# Substitutions in a minibinder against a bacterial toxin-antitoxin protein

The target was the bacterial cytotoxic translational repressor of a toxin-antitoxin stability system.

Target sequence: MAIDIVIPNTVLKHLNALPKEVRIKFWEQLERLTRNPRHPSLRHEKLEGTDHWAFSITMHYRATYIRATGAIIITAVGTHQNVLGS

Starting binder sequence: MSLEELAGRGLEVDIKPEEGALRITIRPVEEGDAVIKYEPHPFIDPEDLEVLISLFRKRIEELR

Predicted complex (target, then binder):
Amino acid sequence: MAIDIVIPNTVLKHLNALPKEVRIKFWEQLERLTRNPRHPSLRHEKLEGTDHWAFSITMHYRATYIRATGAIIITAVGTHQNVLGS
Amino acid sequence: MSLEELAGRGLEVDIKPEEGALRITIRPVEEGDAVIKYEPHPFIDPEDLEVLISLFRKRIEELR
Repeated sequence: MAIDIVIPNTVLKHLNALPKEVRIKFWEQLERLTRNPRHPSLRHEKLEGTDHWAFSITMHYRATYIRATGAIIITAVGTHQNVLGS
Repeated sequence: MSLEELAGRGLEVDIKPEEGALRITIRPVEEGDAVIKYEPHPFIDPEDLEVLISLFRKRIEELR
């Protein structure tokens, strides 16, 4: 039994536009999410009123994802305002 | 499997391009050598891929 993490090409392109330090931290936090989803640095939460979950990359950058059968699909990465500014 | 069920287990990891995406498959293993398979992806900087691989290798090494 496995879990897939799917990152669409559009999200990868947005990730590439971020500073290198933020990109590296994204991969660290993504791995951490799969290892210890309750780690405080993730500030992992379900976004109220949506099907999206969020976790922190840095203090100013976050990522969102949705859950599917056997998978999570990253839907956005970016600054807090751009990801959560609805 | 949930993210919580995956935590604390040994891993087989496959990182590969899919149509329109990158897919990272993480499979828990009971015993045996952990394996990381990976392929380049046109939208992932090779340095970023190396970081991702190193993170999973370190995790696997800590769990053996």

All structures and shifts in binding came from computation, not from measurement.

## M1L, L3H and R59Q

In the starting design, the first reference, binder Met1 touched target Met1, Leu3 lay against target Ile3, Leu33, Thr34 and Pro37, and Arg59 salt-bridged target Glu31 and hydrogen-bonded Thr34. Here the substitutions kept predicted binding steady. Leu1 and His3 made no stable contact, while Gln59 hydrogen-bonded Glu31, suggesting that the salt bridge was dispensable.

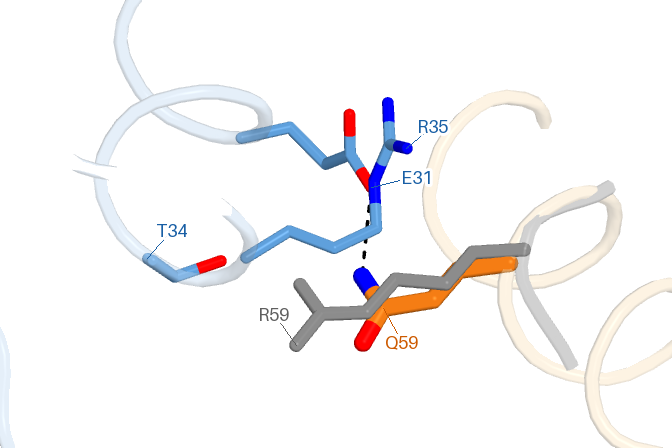
R59Q beside target Glu31, Thr34 and Arg35, with the old side chain gray, the new one orange and target residues blue. Dashes in these pictures mark polar contacts in a single prediction; the discussion ignores those that don't recur across predictions.

## G20F and H41K

Binder His41 and the backbone of Gly20 both hydrogen-bonded target Asn9. The pair was likely a setback for predicted binding. Both bonds survived and Lys41 reached target Leu12, but binder Leu22 lost its packing against target Ile7 and Trp27, a possible cause.

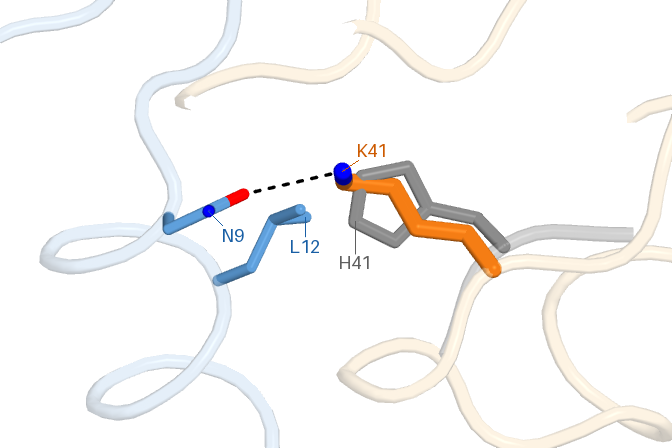
H41K near target Asn9 and Leu12.

## L3F, F43P and R59D

Alongside the changes at Leu3 and Arg59, this variant replaced binder Phe43, which rested on target Asn9, Leu12 and Lys13. Modelled binding seemed weaker than for the reference. Phe3 kept leucine's contacts, but Pro43 touched only Leu12, and Asp59 put a negative charge beside target Glu31. Lost packing and repulsion may both have contributed.

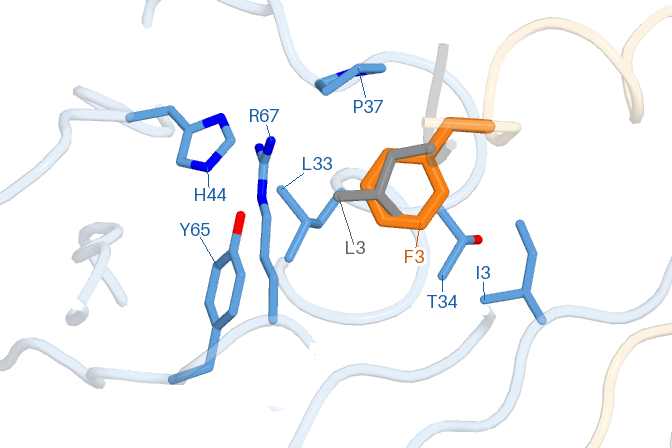
L3F among target Ile3, Leu33, Thr34 and Pro37.

## A21G, R27E and F56S

Binder Ala21 made a backbone hydrogen bond to target Asn9, Arg27 touched target Ala2, and Phe56 leaned on target Glu31. Here the substitutions lowered predicted binding sharply. Glu27 kept its contact, but Gly21 lost the bond and Ser56 had no stable partner. Glycine may have loosened the strand, and serine could not replace an aromatic ring's bulk.

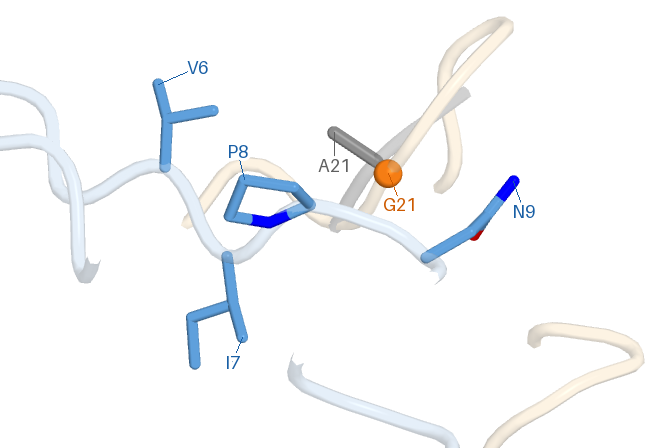
A21G beside target Ile7, Pro8 and Asn9.

## V51Y and R59W

On the binder helix, Val51 touched target Ile24, and Arg59 paired with target Glu31. These substitutions were likely a wash for computed binding. Tyr51 added a hydrogen bond to target Glu28, and Trp59 lay against target Glu31 and Arg35. The binder's N-terminal loop lost packing on target Pro37, perhaps cancelling any gain.

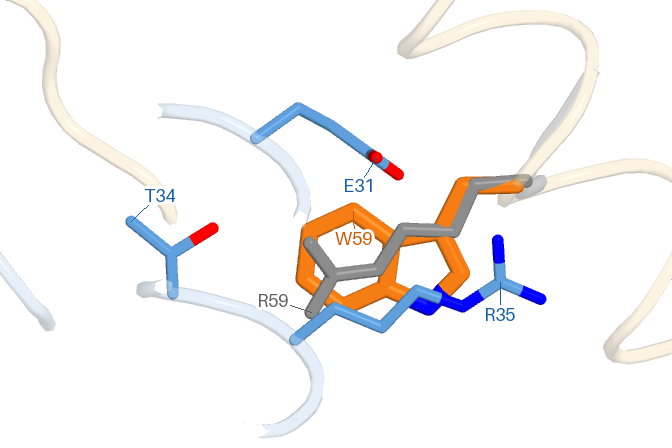
R59W beside target Glu31, Thr34 and Arg35.

## M1Q and I44M

Binder Met1 touched target Met1, and Ile44, in the loop before the binder helix, touched target Leu12. Predicted binding seemed stronger than for the reference, and this variant took its place. Gln1 had no stable contact, while Met44 reached target Trp27 and binder Leu22 picked up Leu12. Flexible methionine may have fitted this hydrophobic patch better, although neither substitution was tested alone.

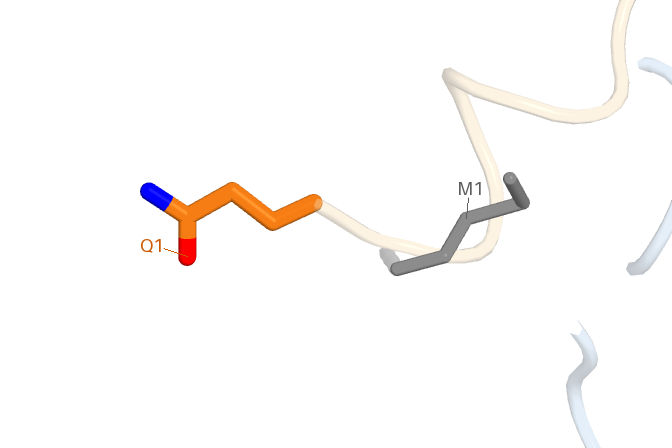
M1Q, with the old binder laid onto the new pose and no target residue close enough to draw.

## S2T, V51H and R59T

Binder Ser2 only grazed target Ile3, Val51 touched target Ile24, and Arg59 bridged to target Glu31 while sitting near the like-charged target Arg35. Here the substitutions raised predicted binding, and all three were carried into the reference.

Thr2 met target Pro37, His51 added a hydrogen bond to target Glu28, and Thr59 hydrogen-bonded Glu31 while touching Arg35. Binder Leu3 also gained a backbone bond with target Thr34. The added bonds and relief of charge repulsion plausibly helped, but their shares could not be separated.

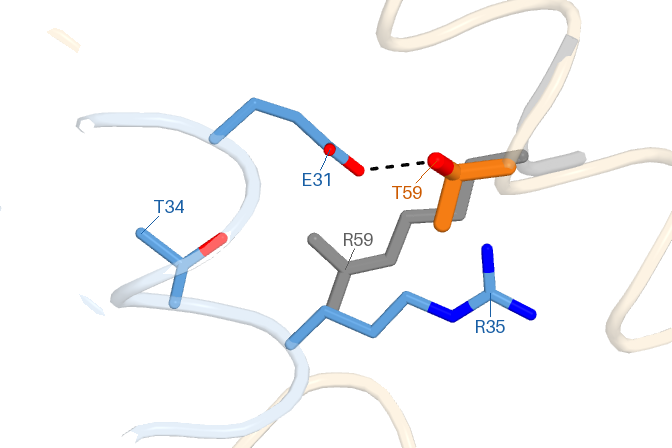
R59T beside target Glu31, Thr34 and Arg35.

## I26L and H41D

In the new reference, binder Ile26 lay against target Ile3, and His41 hydrogen-bonded target Asn9 and touched Leu12. The predictions marked this pair as a likely setback. Leu26 kept its backbone bond to Ile3 but packed against target Thr34, while Asp41 merely brushed Leu12. Losing histidine's contacts offered one explanation.

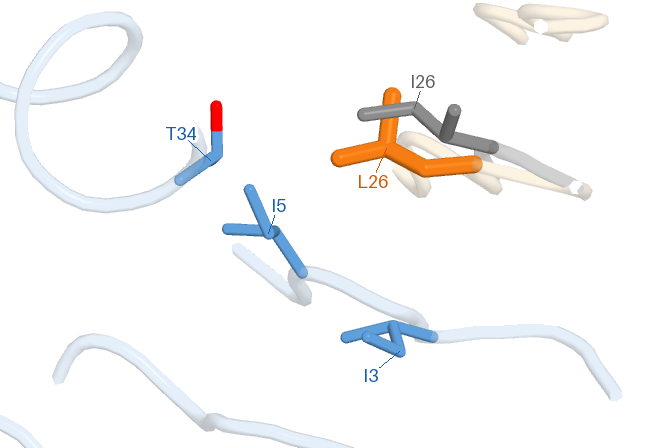
I26L among target Ile3, Ile5 and Thr34.

## E5D, I26L and F43N

Binder Glu5 had no stable contact, Ile26 touched target Ile3, and Phe43 covered target Asn9, Leu12 and Lys13. Computed binding strength seemed lower than for the reference. Asp5 stayed unengaged, Leu26 again met target Thr34, and Asn43 hydrogen-bonded Asn9 while still touching Leu12 and Lys13. A small amide may have been a poor substitute for the ring's nonpolar surface.

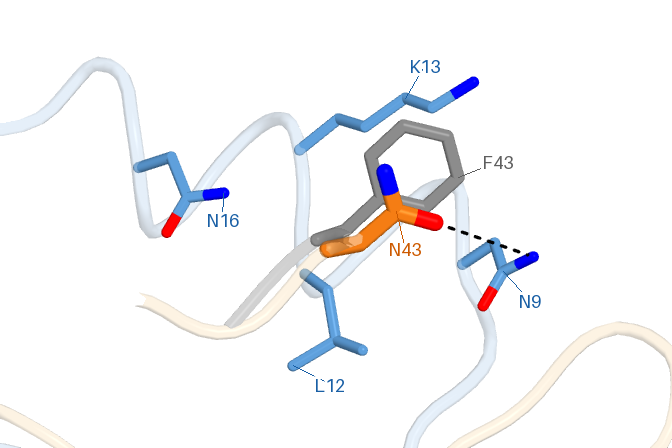
F43N against target Asn9, Leu12, Lys13 and Asn16.

## G20H, R23A and T25H

Binder Gly20 bonded to the backbone of target Asn9, while binder Arg23 salt-bridged target Asp4 and Thr25 hydrogen-bonded it. Here the substitutions left modelled binding unchanged. His20 and His25 preserved the hydrogen bonds, and Ala23 gave up the salt bridge. This strand probably depended more on backbone pairing than on that charge.

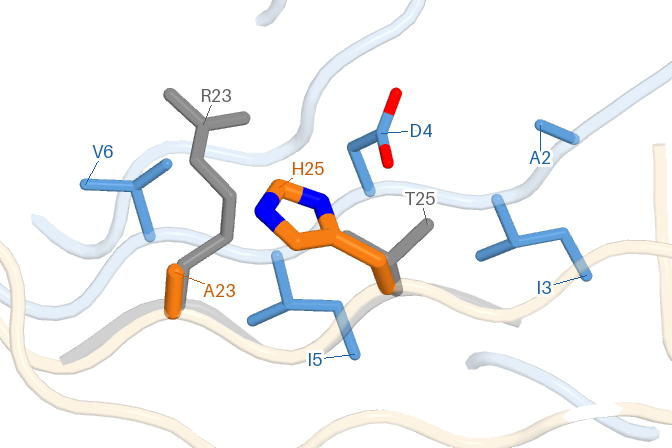
T25H and R23A opposite target Ala2 through Val6.

## L3Q, T25M and H51V

Binder Leu3 touched target Ile3, Thr34 and Arg35, while Thr25 and His51 hydrogen-bonded target Asp4 and Glu28, respectively. The set was predicted to be a wash. Gln3 disengaged, and Met25 and Val51 packed without those bonds. New packing by binder Leu22, Ile24 and Ile26 may have compensated.

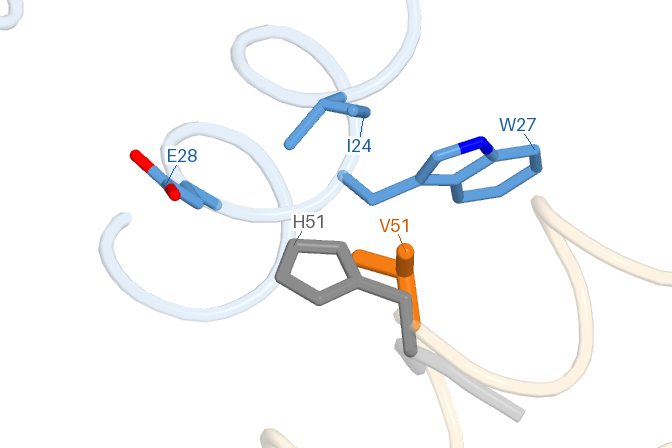
H51V near target Ile24, Trp27 and Glu28.

## Q1F and I24Y

Binder Gln1 touched target Ile3 in the reference, and binder Ile24 paired backbones with target Ile5. Predicted binding seemed far weaker than for the reference. Yet Phe1 packed widely, and Tyr24 added contacts with target Ile5 and Leu30. Binder Glu4 lost its salt bridge to target Arg35, and Leu22 its packing on target Ile7, so the rings may have displaced their neighbours.

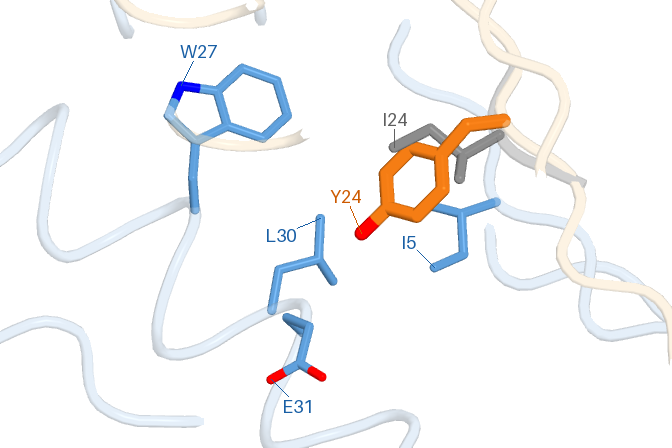
I24Y among target Ile5, Trp27, Leu30 and Glu31.

## I26L and F43N

Binder Ile26, on target Ile3, and Phe43, on target Asn9, Leu12 and Lys13, were replaced again, now without E5D. Here the pair lowered computed binding. Leu26 touched target Ile5 and Thr34, and Asn43 hydrogen-bonded Asn9 but packed only against Leu12. E5D was therefore unnecessary for a decline, and losing the ring remained a plausible cause.

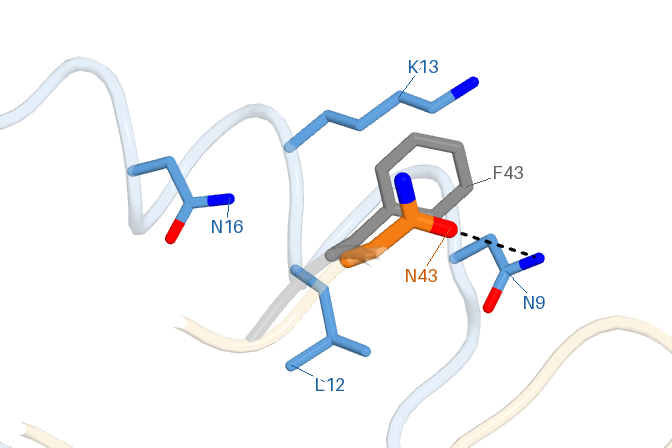
F43N beside target Asn9, Leu12, Lys13 and Asn16.

## E4P and F43S

Binder Glu4 salt-bridged target Arg35, and Phe43 covered the target helix around Leu12. These substitutions were likely a step back in predicted binding. Pro4 made no stable contact, and Ser43 kept Leu12 but lost target Asn9 and Lys13. Either the missing charge pair or the smaller side chain could have been responsible.

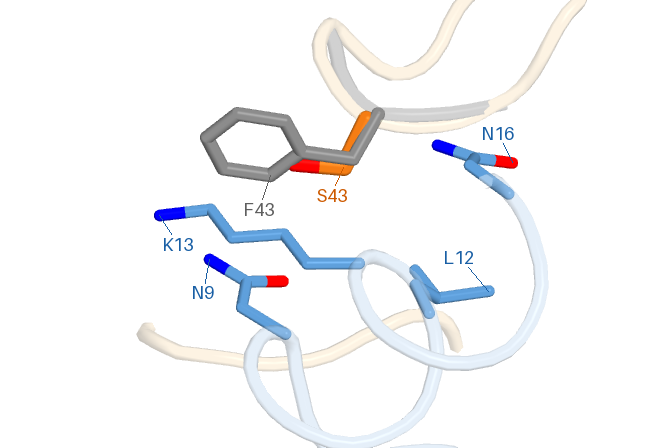
F43S beside target Asn9, Leu12, Lys13 and Asn16.

## E47D and F56D

Binder Glu47 paired with target Lys20, and Phe56 rested on target Glu31. Modelled binding strength seemed far below that of the reference. Asp47 kept its salt bridge, whereas Asp56 brought a like charge to Glu31, and binder Leu55 lost its contact there. Together with the earlier F56S variant, this suggested a need for hydrophobic bulk at position 56.

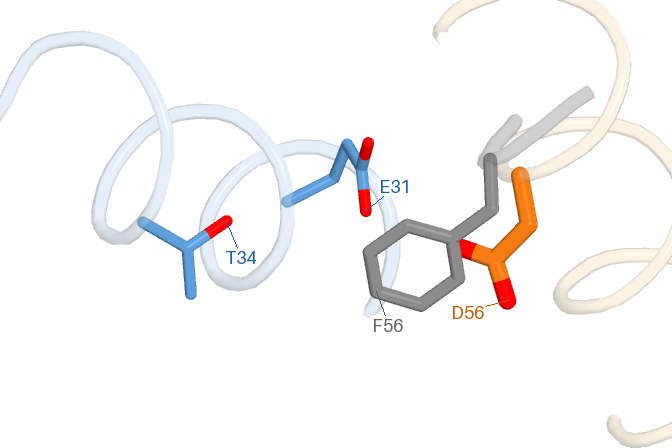
F56D near target Glu31 and Thr34.

## T2Q, I24F and L52M

Binder Thr2 touched target Pro37, binder Ile24 paired with target Ile5, and Leu52 lay on target Trp27. Here the substitutions cut predicted binding steeply. Gln2 left Pro37, Met52 retained Trp27, and Phe24 added packing against target Ile5, Ile7 and Trp27. As with tyrosine, a ring at position 24 may have crowded the interface.

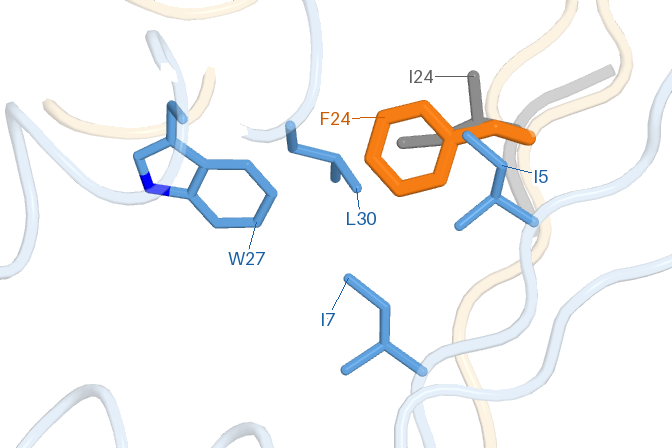
I24F among target Ile5, Ile7, Trp27 and Leu30.

## Q1M and H51V

Binder Gln1 touched target Ile3, and His51 engaged target Ile24 and Glu28. Restoring both starting residues was likely a setback, by the predictions. Met1 only skimmed the target's N-terminus, and Val51 lost Glu28. Because an earlier variant had tolerated H51V, that loss alone did not explain the result.

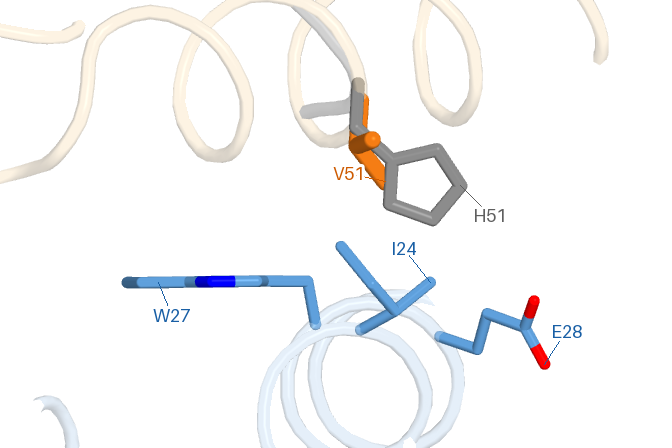
H51V beside target Ile24, Trp27 and Glu28.

## Q1M, H41S and L63A

Binder Gln1 touched target Ile3, His41 engaged target Asn9 and Leu12, and Leu63 grazed target Arg35. Expected binding seemed weaker than for the reference. Binder Met1 packed against target Met1 and Ala2, while Ser41 and Ala63 had no stable partners. Removing histidine may again have mattered, though Q1M was also shared with the previous variant.

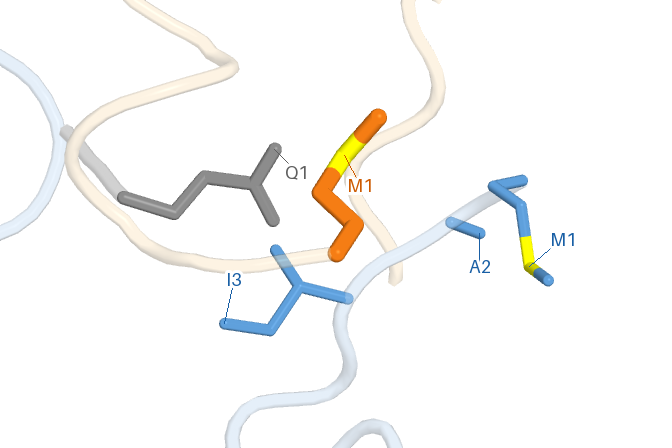
Q1M near target Met1, Ala2 and Ile3, with the old binder laid onto the new pose.

## I24K, D48T and L63P

Binder Ile24 paired with target Ile5, Asp48 salt-bridged target Arg23 and hydrogen-bonded target Trp27, and Leu63 brushed target Arg35. Here the substitutions lowered predicted binding greatly. The binder could not be placed reliably, so no new contacts could be read. A charge in hydrophobic surroundings, loss of the aspartate and a proline in the helix were all possible causes.

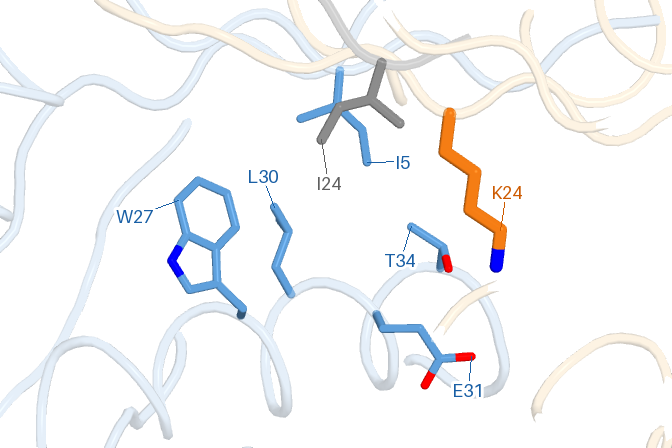
I24K near target Ile5, Trp27 and Leu30, with the variant laid onto the reference's pose.

## The final design

The best design overall carried M1Q, S2T, I44M, V51H and R59T. It was predicted to bind better than the start, with a confidently modelled interface.

Final sequence: QTLEELAGRGLEVDIKPEEGALRITIRPVEEGDAVIKYEPHPFMDPEDLEHLISLFRKTIEELR

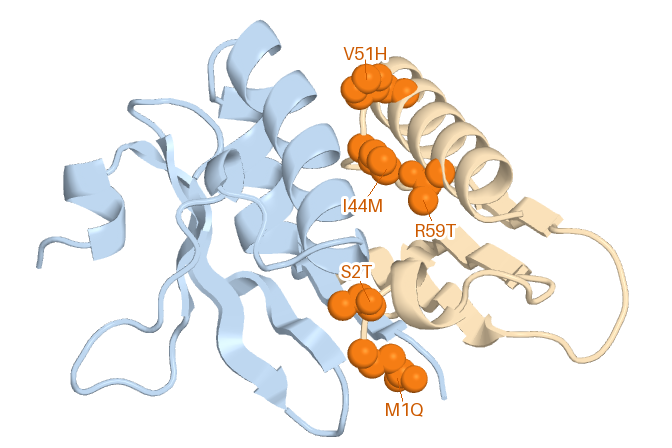
The final complex, with the target pale blue, the binder pale orange and side chains that differ from the start as orange spheres.

## What this target wants from a binder

The predictions favored a binder strand whose residues 22, 24 and 26 paired backbones with target Ile7, Ile5 and Ile3, with isoleucine kept at 24. In the binder loop, they favored His41 and aromatic Phe43 over target Asn9 and Leu12, and methionine at 44 against target Trp27.

In and just before the binder helix, acidic residues at 45, 47 and 48 faced target Lys20 and Arg23, while hydrophobic Leu52, Leu55 and Phe56 covered the target helix from Trp27 to Glu31. Hydrogen-bonding side chains at 51 and 59 suited target Glu28 and Glu31, although both positions tolerated alternatives, as did binder positions 3, 23 and 25.

The predictions disfavored aromatic or charged residues at 24 and small polar ones at 56 most strongly, followed by replacement of His41 or Phe43. Leucine at 26 and aspartate at 59 appeared only alongside those loop changes, so their own cost stayed uncertain. Since substitutions always came in groups, preferences that recurred across variants were the firmest guide.